# Nanobody mutations against a Bacteroides NifU domain protein

The target is the NIF system FeS cluster assembly NifU N-terminal domain-containing protein from unclassified Bacteroides.

Target sequence: MVTIRKILKDCGYSDKAIAYYINRVNVGVIDKPTIQHAITGPCGDTIEYYFIIESNVIREVKFLAIGCPGIYSSGSALTTMILGKTPEQAIRLHVEDIVDFLEGVPEMKMECVVLAKKGMDEALVNL

Starting nanobody, numbered sequentially along the chain: EVQLVESGGGLVQPGGSLRLSCAASGVTSSTIGMGWFRQAPGKGREFVATHFNSPEWDRTNYADSVKGRFTISRDNAGNSVYLQMNSLRAEDTAVYYCLFKVAIEEEVPLWISYWGQGTQVTVSS

Here is the predicted structure of the unmutated complex.
Amino acid sequence: MVTIRKILKDCGYSDKAIAYYINRVNVGVIDKPTIQHAITGPCGDTIEYYFIIESNVIREVKFLAIGCPGIYSSGSALTTMILGKTPEQAIRLHVEDIVDFLEGVPEMKMECVVLAKKGMDEALVNL
Amino acid sequence: EVQLVESGGGLVQPGGSLRLSCAASGVTSSTIGMGWFRQAPGKGREFVATHFNSPEWDRTNYADSVKGRFTISRDNAGNSVYLQMNSLRAEDTAVYYCLFKVAIEEEVPLWISYWGQGTQVTVSS
Repeated sequence: MVTIRKILKDCGYSDKAIAYYINRVNVGVIDKPTIQHAITGPCGDTIEYYFIIESNVIREVKFLAIGCPGIYSSGSALTTMILGKTPEQAIRLHVEDIVDFLEGVPEMKMECVVLAKKGMDEALVNL
Repeated sequence: EVQLVESGGGLVQPGGSLRLSCAASGVTSSTIGMGWFRQAPGKGREFVATHFNSPEWDRTNYADSVKGRFTISRDNAGNSVYLQMNSLRAEDTAVYYCLFKVAIEEEVPLWISYWGQGTQVTVSS
């Protein structure tokens, strides 16, 4: 664990982004979700969201991912930011809002942030 | 070191079937993800099918364009993944690549991607 923190810091991840990744924030499944949706990027990174939406409010949200630390930290950030929001509010978030929330990610990992946002938008548009 | 060998491509008429195979050697982890991707001339690489098997994730996913026609499967003994392609269409013409993602850390998810060299599938009358 100590070694992975140093490697990620040297790559340009913020302490906040590293903490979200290491602590697996909101990683998991929801049984019988309102929405379950996966997106796979051209590099094979995959993120799958699970939502409980009641009365137009996101009551629960979880995700699973396979990919780099950037996809995990992005998923953890995004799911944290949208809990308690309406789907419309969640869709209006920008990729820059996720990066700001995480206090920075490596520039080469911006594709992971974009993929995480796109997957969430696809899930919520299909309501 | 992980090495991938793809096979099973070829020329087939519309409505026909092909079975692609991808054999992996050097895989030492039991936590792996497998998939098939394709790239048509002049287009980017696109997702076809994935099967992910990890402690928290045992999922199979298909691109909408292939659902009901293509089936991904695997052979646990040989670390092989297969793509059964039925009801083939001209639009399925592409180079097909297999993907293995191998977990290299157990406590924190860290994955390495290995890609095959590609096998050509051509669907034409």

All structures and outcomes here are computed predictions, and none has been checked by experiment.

## 1. Pro109→Val

The binder's Pro109, in CDR3, packs against the target's helical Tyr21 and Tyr72 and makes a backbone hydrogen bond to Tyr21. Is Pro109→Val predicted to help or harm binding?

It harms, so the starting design remains the incumbent, the best so far. Valine touches target Ile4 and Tyr21 but loses Tyr72 and the hydrogen bond. The binder's Trp57 and Val108 also lose contacts, suggesting a shifted fit.

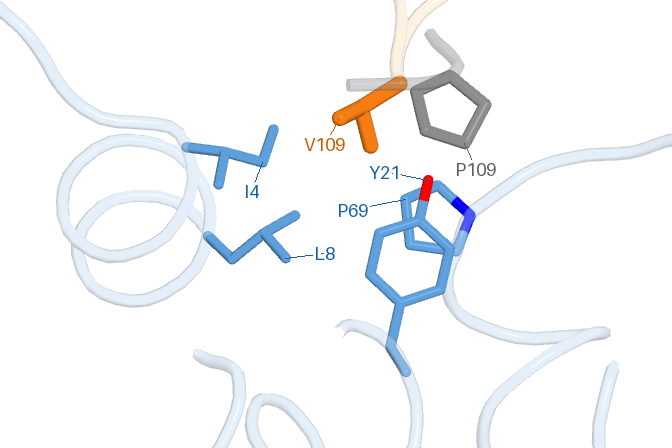
Pro109→Val near target Ile4, Leu8, Tyr21 and Pro69, with the old binder laid onto the new pose, the old side chain gray, the new orange and target residues blue. The close-ups each come from a single predicted structure, whose polar contacts are dashed; some don't hold up in repeat predictions, and the text doesn't count them.

## 2. Ser113→Ala

Ser113 in CDR3 only grazes the target's Cys43. True or false: Ser113→Ala would boost predicted affinity?

False; it goes down. Alanine has no lasting target contact. The binder's Lys101 gains hydrogen bonds to the target backbone at Gly44 and Ile66, while its Arg59 loses one to Tyr50. These changes do not clearly explain the decline.

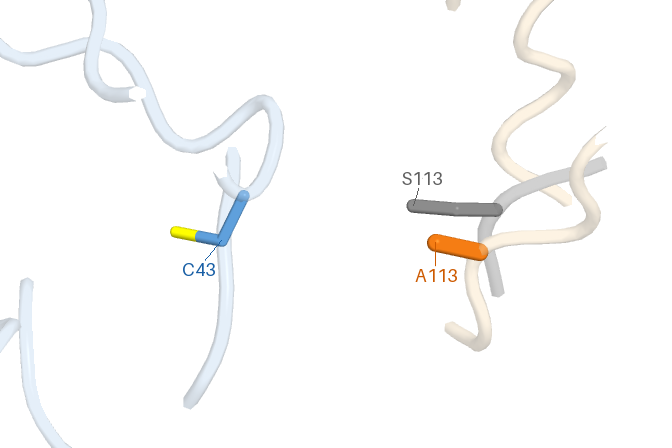
Ser113→Ala beside target Cys43.

## 3. Trp57→Thr

Trp57 in CDR2 covers the target's strand residues Thr46, Glu48, Leu64, Ala65 and Ile66, and hydrogen-bonds to Glu48. Does Trp57→Thr retain, exceed or fall short of the incumbent's predicted binding?

It falls short, and the variant cannot be placed on the target reliably. Threonine is probably too small to replace a broad ring that anchors the binder across the strands.

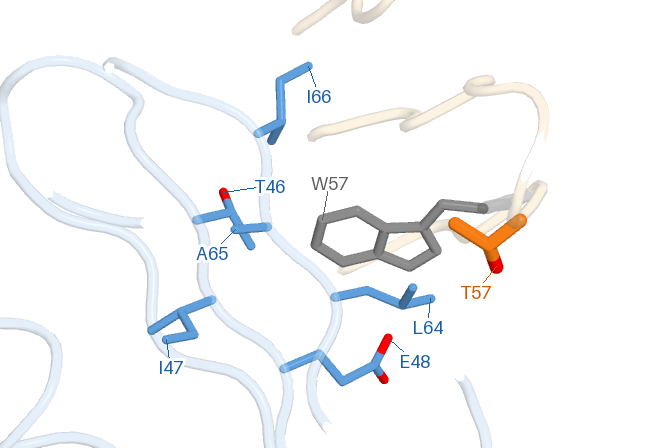
Trp57→Thr with target Thr46, Glu48, Leu64 and Ile66.

## 4. Pro109→Ile

Pro109 meets target Tyr21 and Tyr72. Does Pro109→Ile weaken or strengthen modelled binding?

It weakens it. Isoleucine keeps the backbone hydrogen bond to Tyr21 but packs on neither tyrosine, and the binder's Val108 moves from Tyr21 to Ile4. Losing the aromatic packing is the likely cost.

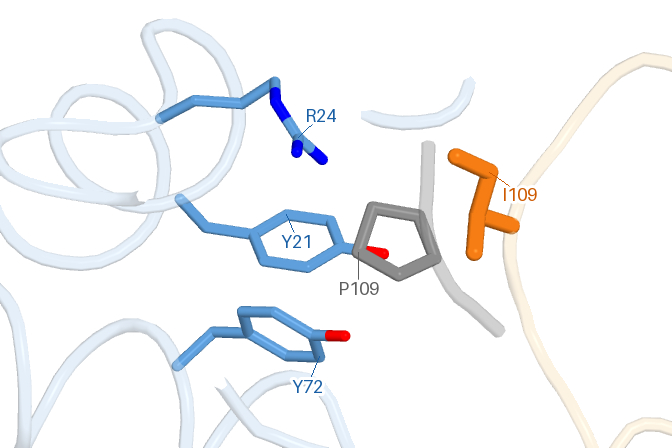
Pro109→Ile with target Tyr21, Arg24 and Tyr72.

## 5. Leu110→His

Leu110 in CDR3 rests on the target's helical Pro69. Should we expect Leu110→His to help or harm binding?

Expect harm. Histidine finds no steady partner, although the binder's Val108 gains contact with Ile4. A polar ring may suit this nonpolar spot less well than leucine.

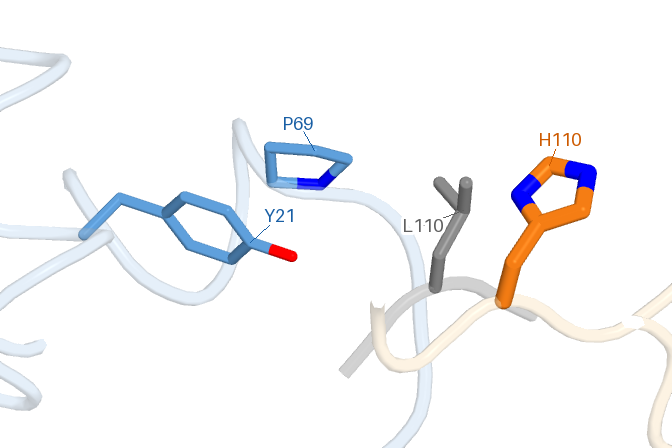
Leu110→His near target Tyr21 and Pro69.

## 6. Glu56→Leu

Glu56 in CDR2 forms a salt bridge with Arg24 in a target loop. True or false: Glu56→Leu raises computed affinity?

False; computed affinity falls. Leucine packs on target Leu64, but that apparently does not repay the lost charge pair.

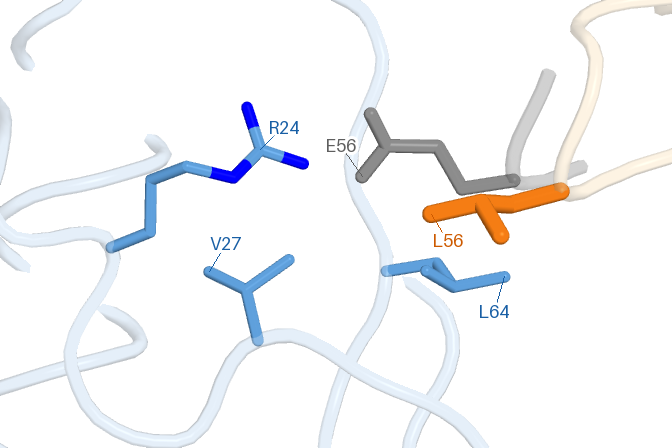
Glu56→Leu with target Arg24, Val27 and Leu64.

## 7. Glu56→Phe

The incumbent still pairs Glu56 with target Arg24. Is Glu56→Phe predicted to match, exceed or fall short of its binding?

It falls short. Phenylalanine gives up the salt bridge and merely brushes target Leu64. Both hydrophobic replacements point to charge being more useful here than bulk.

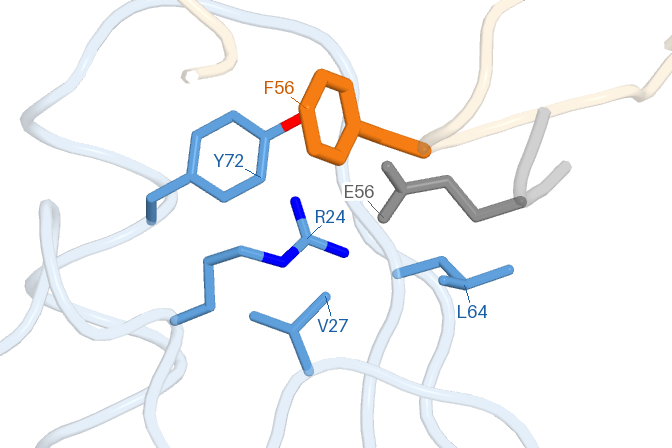
Glu56→Phe with target Arg24, Val27, Leu64 and Tyr72.

## 8. Val108→Pro

Val108 in CDR3 leans on the target's Tyr21. Does Val108→Pro weaken or strengthen predicted binding?

It strengthens it, and this variant becomes the incumbent. Proline keeps Tyr21 and adds the neighbouring Ile22. Its compact ring seems to fit the helix surface and may also stiffen the binder's loop.

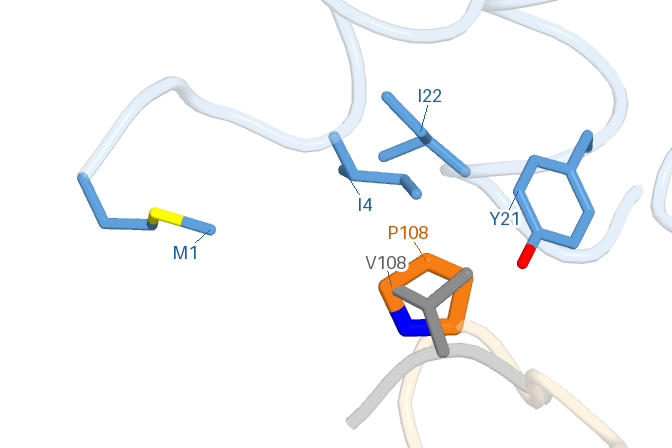
Val108→Pro with target Ile4, Tyr21 and Ile22.

## 9. Pro108→Ile

Pro108 now touches both Tyr21 and Ile22 on the target. Does Pro108→Ile help or harm modelled binding?

It harms. Like valine, isoleucine packs only on Tyr21, which suggests that proline offers shape or rigidity beyond simple hydrophobicity.

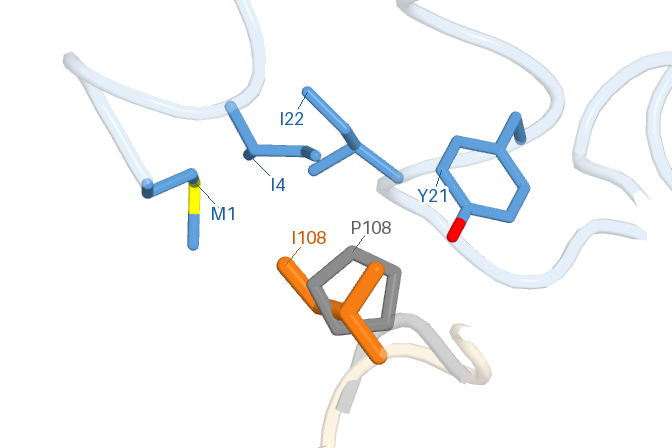
Pro108→Ile with target Ile4, Tyr21 and Ile22.

## 10. Arg59→Leu

Arg59 in CDR2 makes a salt bridge with the target's Glu48. True or false: Arg59→Leu is expected to increase affinity?

True, and the mutation is carried forward. Leucine packs on Ala38 in a target strand. The binder's Phe37 gains Pro42 and its Lys101 hydrogen-bonds to the Cys43 backbone, while Leu110 loses its packing on Pro69. Nonpolar contact and a resettled fit plausibly outweigh the salt bridge.

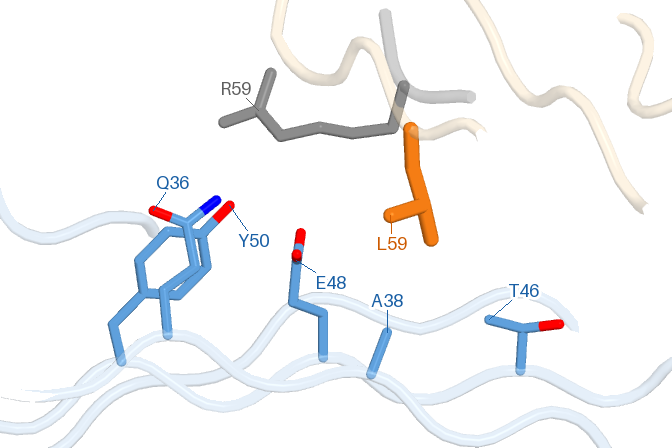
Arg59→Leu with target Ala38, Thr46, Glu48 and Tyr50.

## 11. Pro109→Ala/Leu110→Ser

Pro109 holds target Tyr21 and Tyr72, with a backbone hydrogen bond to the former, while Leu110 lightly touches Tyr21 and Pro69. Does Pro109→Ala/Leu110→Ser retain, exceed or fall short of the incumbent's computed binding?

It falls far short, with no trustworthy bound pose. Shrinking both side chains may strip away nonpolar surface and loosen CDR3, but their separate effects are unknown.

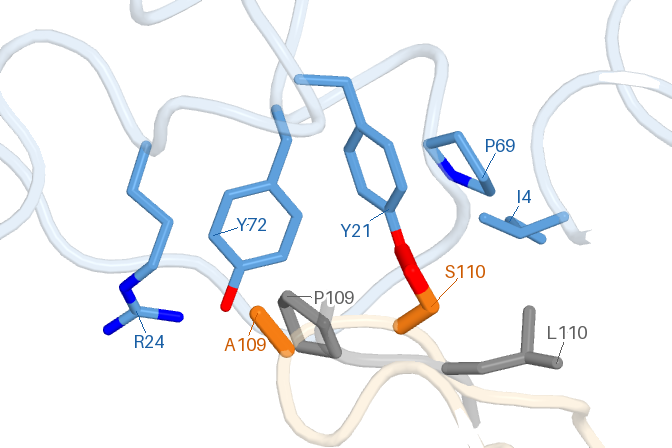
Pro109→Ala/Leu110→Ser with target Ile4, Tyr21, Pro69 and Tyr72.

## 12. Pro108→Asn

Pro108 sits against target Tyr21 and Ile22. Is Pro108→Asn predicted to weaken or strengthen binding?

It weakens it. Asparagine packs on Tyr21 and adds a backbone hydrogen bond to it, but loses Ile22. The binder's Leu110 gains Ile4 and Pro69, while Pro109 stops packing on both tyrosines. Proline at 108 may therefore help position its neighbour.

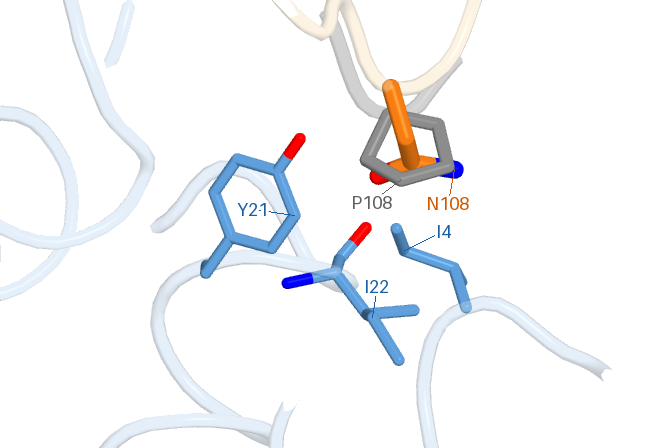
Pro108→Asn with target Ile4, Tyr21 and Ile22.

## 13. Phe52→Ile

Phe52 in CDR2 packs on the target's Ile66. Does Phe52→Ile help or harm predicted binding?

It helps, giving a new incumbent. Isoleucine contacts both Thr46 and Ile66. The binder's Arg45 gains a hydrogen bond to the backbone of target Pro42, and its Leu110 gains Ile4. A smaller, branched side chain may let the strands sit more snugly.

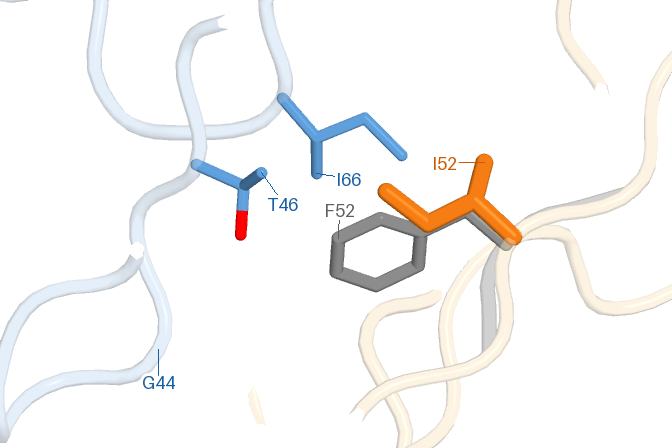
Phe52→Ile with target Gly44, Thr46 and Ile66.

## 14. Trp111→Phe

Trp111 in CDR3 lies on target Ile66 and Gly67 and hydrogen-bonds to Tyr72. True or false: Trp111→Phe would boost modelled affinity?

False; it stays about level, and tryptophan is kept. Phenylalanine retains only Ile66, while the binder's Leu110 regains Pro69. That may offset the losses, or aromatic cover of Ile66 may be what matters most.

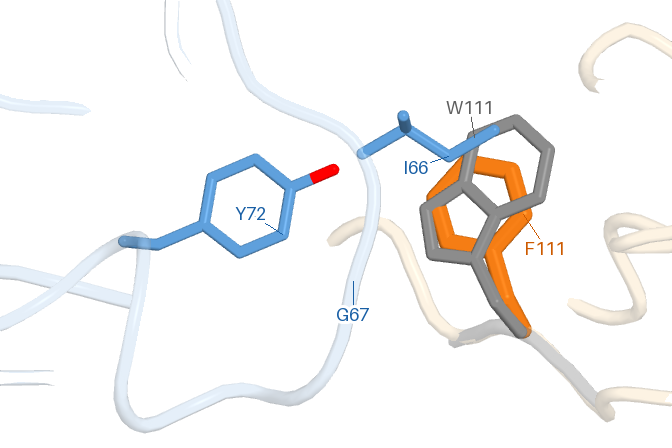
Trp111→Phe with target Ile66, Gly67 and Tyr72.

## 15. Ile32→Ser

Ile32 in CDR1 makes no consistent contact with the target. Does Ile32→Ser retain, exceed or fall short of the incumbent's predicted binding?

It roughly retains it, and the incumbent is unchanged. Serine has no steady contact either, so this side chain probably contributes little to the interface.

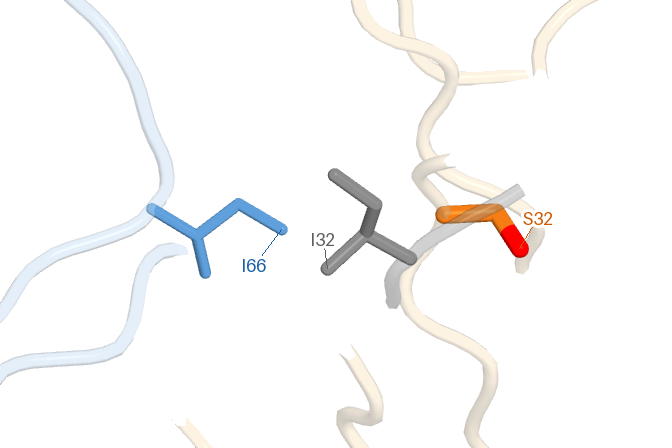
Ile32→Ser near target Ile66.

## 16. Leu110→Pro

Leu110 now packs on the target's Ile4. Does Leu110→Pro weaken or strengthen computed binding?

It weakens it. Proline only skims target Tyr21, and the binder's Pro109 loses its hydrogen bond and its packing on both tyrosines. A third consecutive proline probably forces an unsuitable bend in the loop.

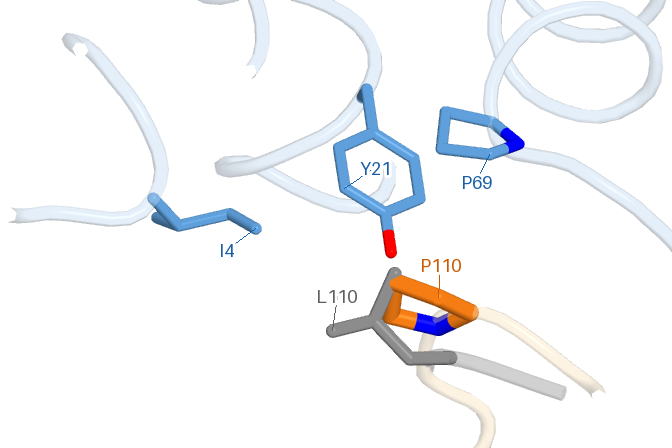
Leu110→Pro with target Ile4, Tyr21 and Pro69.

## 17. Gly33→Gln/Pro109→Val

Gly33 in CDR1 scarcely reaches target Ile66, while Pro109 packs on Tyr21 and Tyr72 and keeps its backbone hydrogen bond to Tyr21. Is Gly33→Gln/Pro109→Val predicted to help or harm binding?

It helps, and both mutations are kept. Glutamine hydrogen-bonds to target Thr46 and the Gly44 backbone, and packs on Ile66. Valine preserves the Tyr21 hydrogen bond and the Tyr72 contact but no longer packs on Tyr21. Glutamine's new contacts are a tempting explanation, since valine alone was unfavourable in variant 1. However, that was a different background, and neither mutation is isolated in this one.

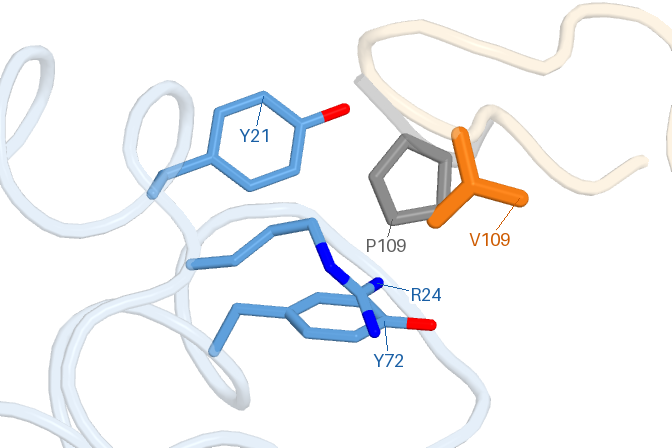
Pro109→Val with target Tyr21, Arg24 and Tyr72.

## What the target wants

The best design overall carries Gly33→Gln/Phe52→Ile/Arg59→Leu/Val108→Pro/Pro109→Val. It is predicted to bind far better than the starting nanobody, with a confidently modelled interface.

Final sequence: EVQLVESGGGLVQPGGSLRLSCAASGVTSSTIQMGWFRQAPGKGREFVATHINSPEWDLTNYADSVKGRFTISRDNAGNSVYLQMNSLRAEDTAVYYCLFKVAIEEEPVLWISYWGQGTQVTVSS

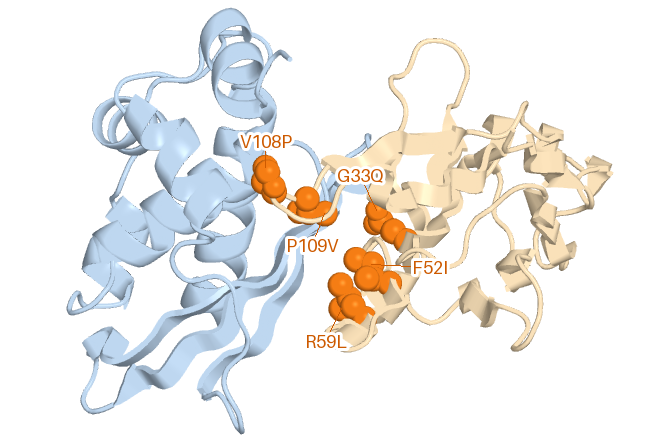
The final complex, with the target pale blue, the binder pale orange and the side chains that differ from the start as orange spheres.

Against the target's strands, the predictions favor a broad aromatic anchor at binder position 57 and aliphatic side chains at 52 and 59, facing Thr46 and Ala38. Position 111 accepts tryptophan or phenylalanine over target Ile66. Gln33 supplies hydrogen bonds to target Gly44 and Thr46, though its benefit is seen only together with Val109.

Against the helices, the predictions favor proline at binder position 108, contacting target Ile4, Tyr21 and Ile22, and leucine at 110. Position 109 does best with a compact nonpolar residue that reaches Tyr72 and keeps the backbone hydrogen bond to Tyr21: proline, or valine in the final context.

The binder's Lys101 forms a salt bridge with target Asp45, while framework residues Phe37, Phe47, Asn61 and Trp115 meet the stretch from Thr40 to Gly44. None of these positions is varied, so their preferences remain unknown.

The predictions argue against shrinking the binder's Trp57, replacing Ser113 with alanine, placing isoleucine at 109 or histidine or proline at 110, and especially trimming 109 and 110 together. They also favor Glu56 over hydrophobic replacements, although its salt bridge with target Arg24 is not among the final model's contacts.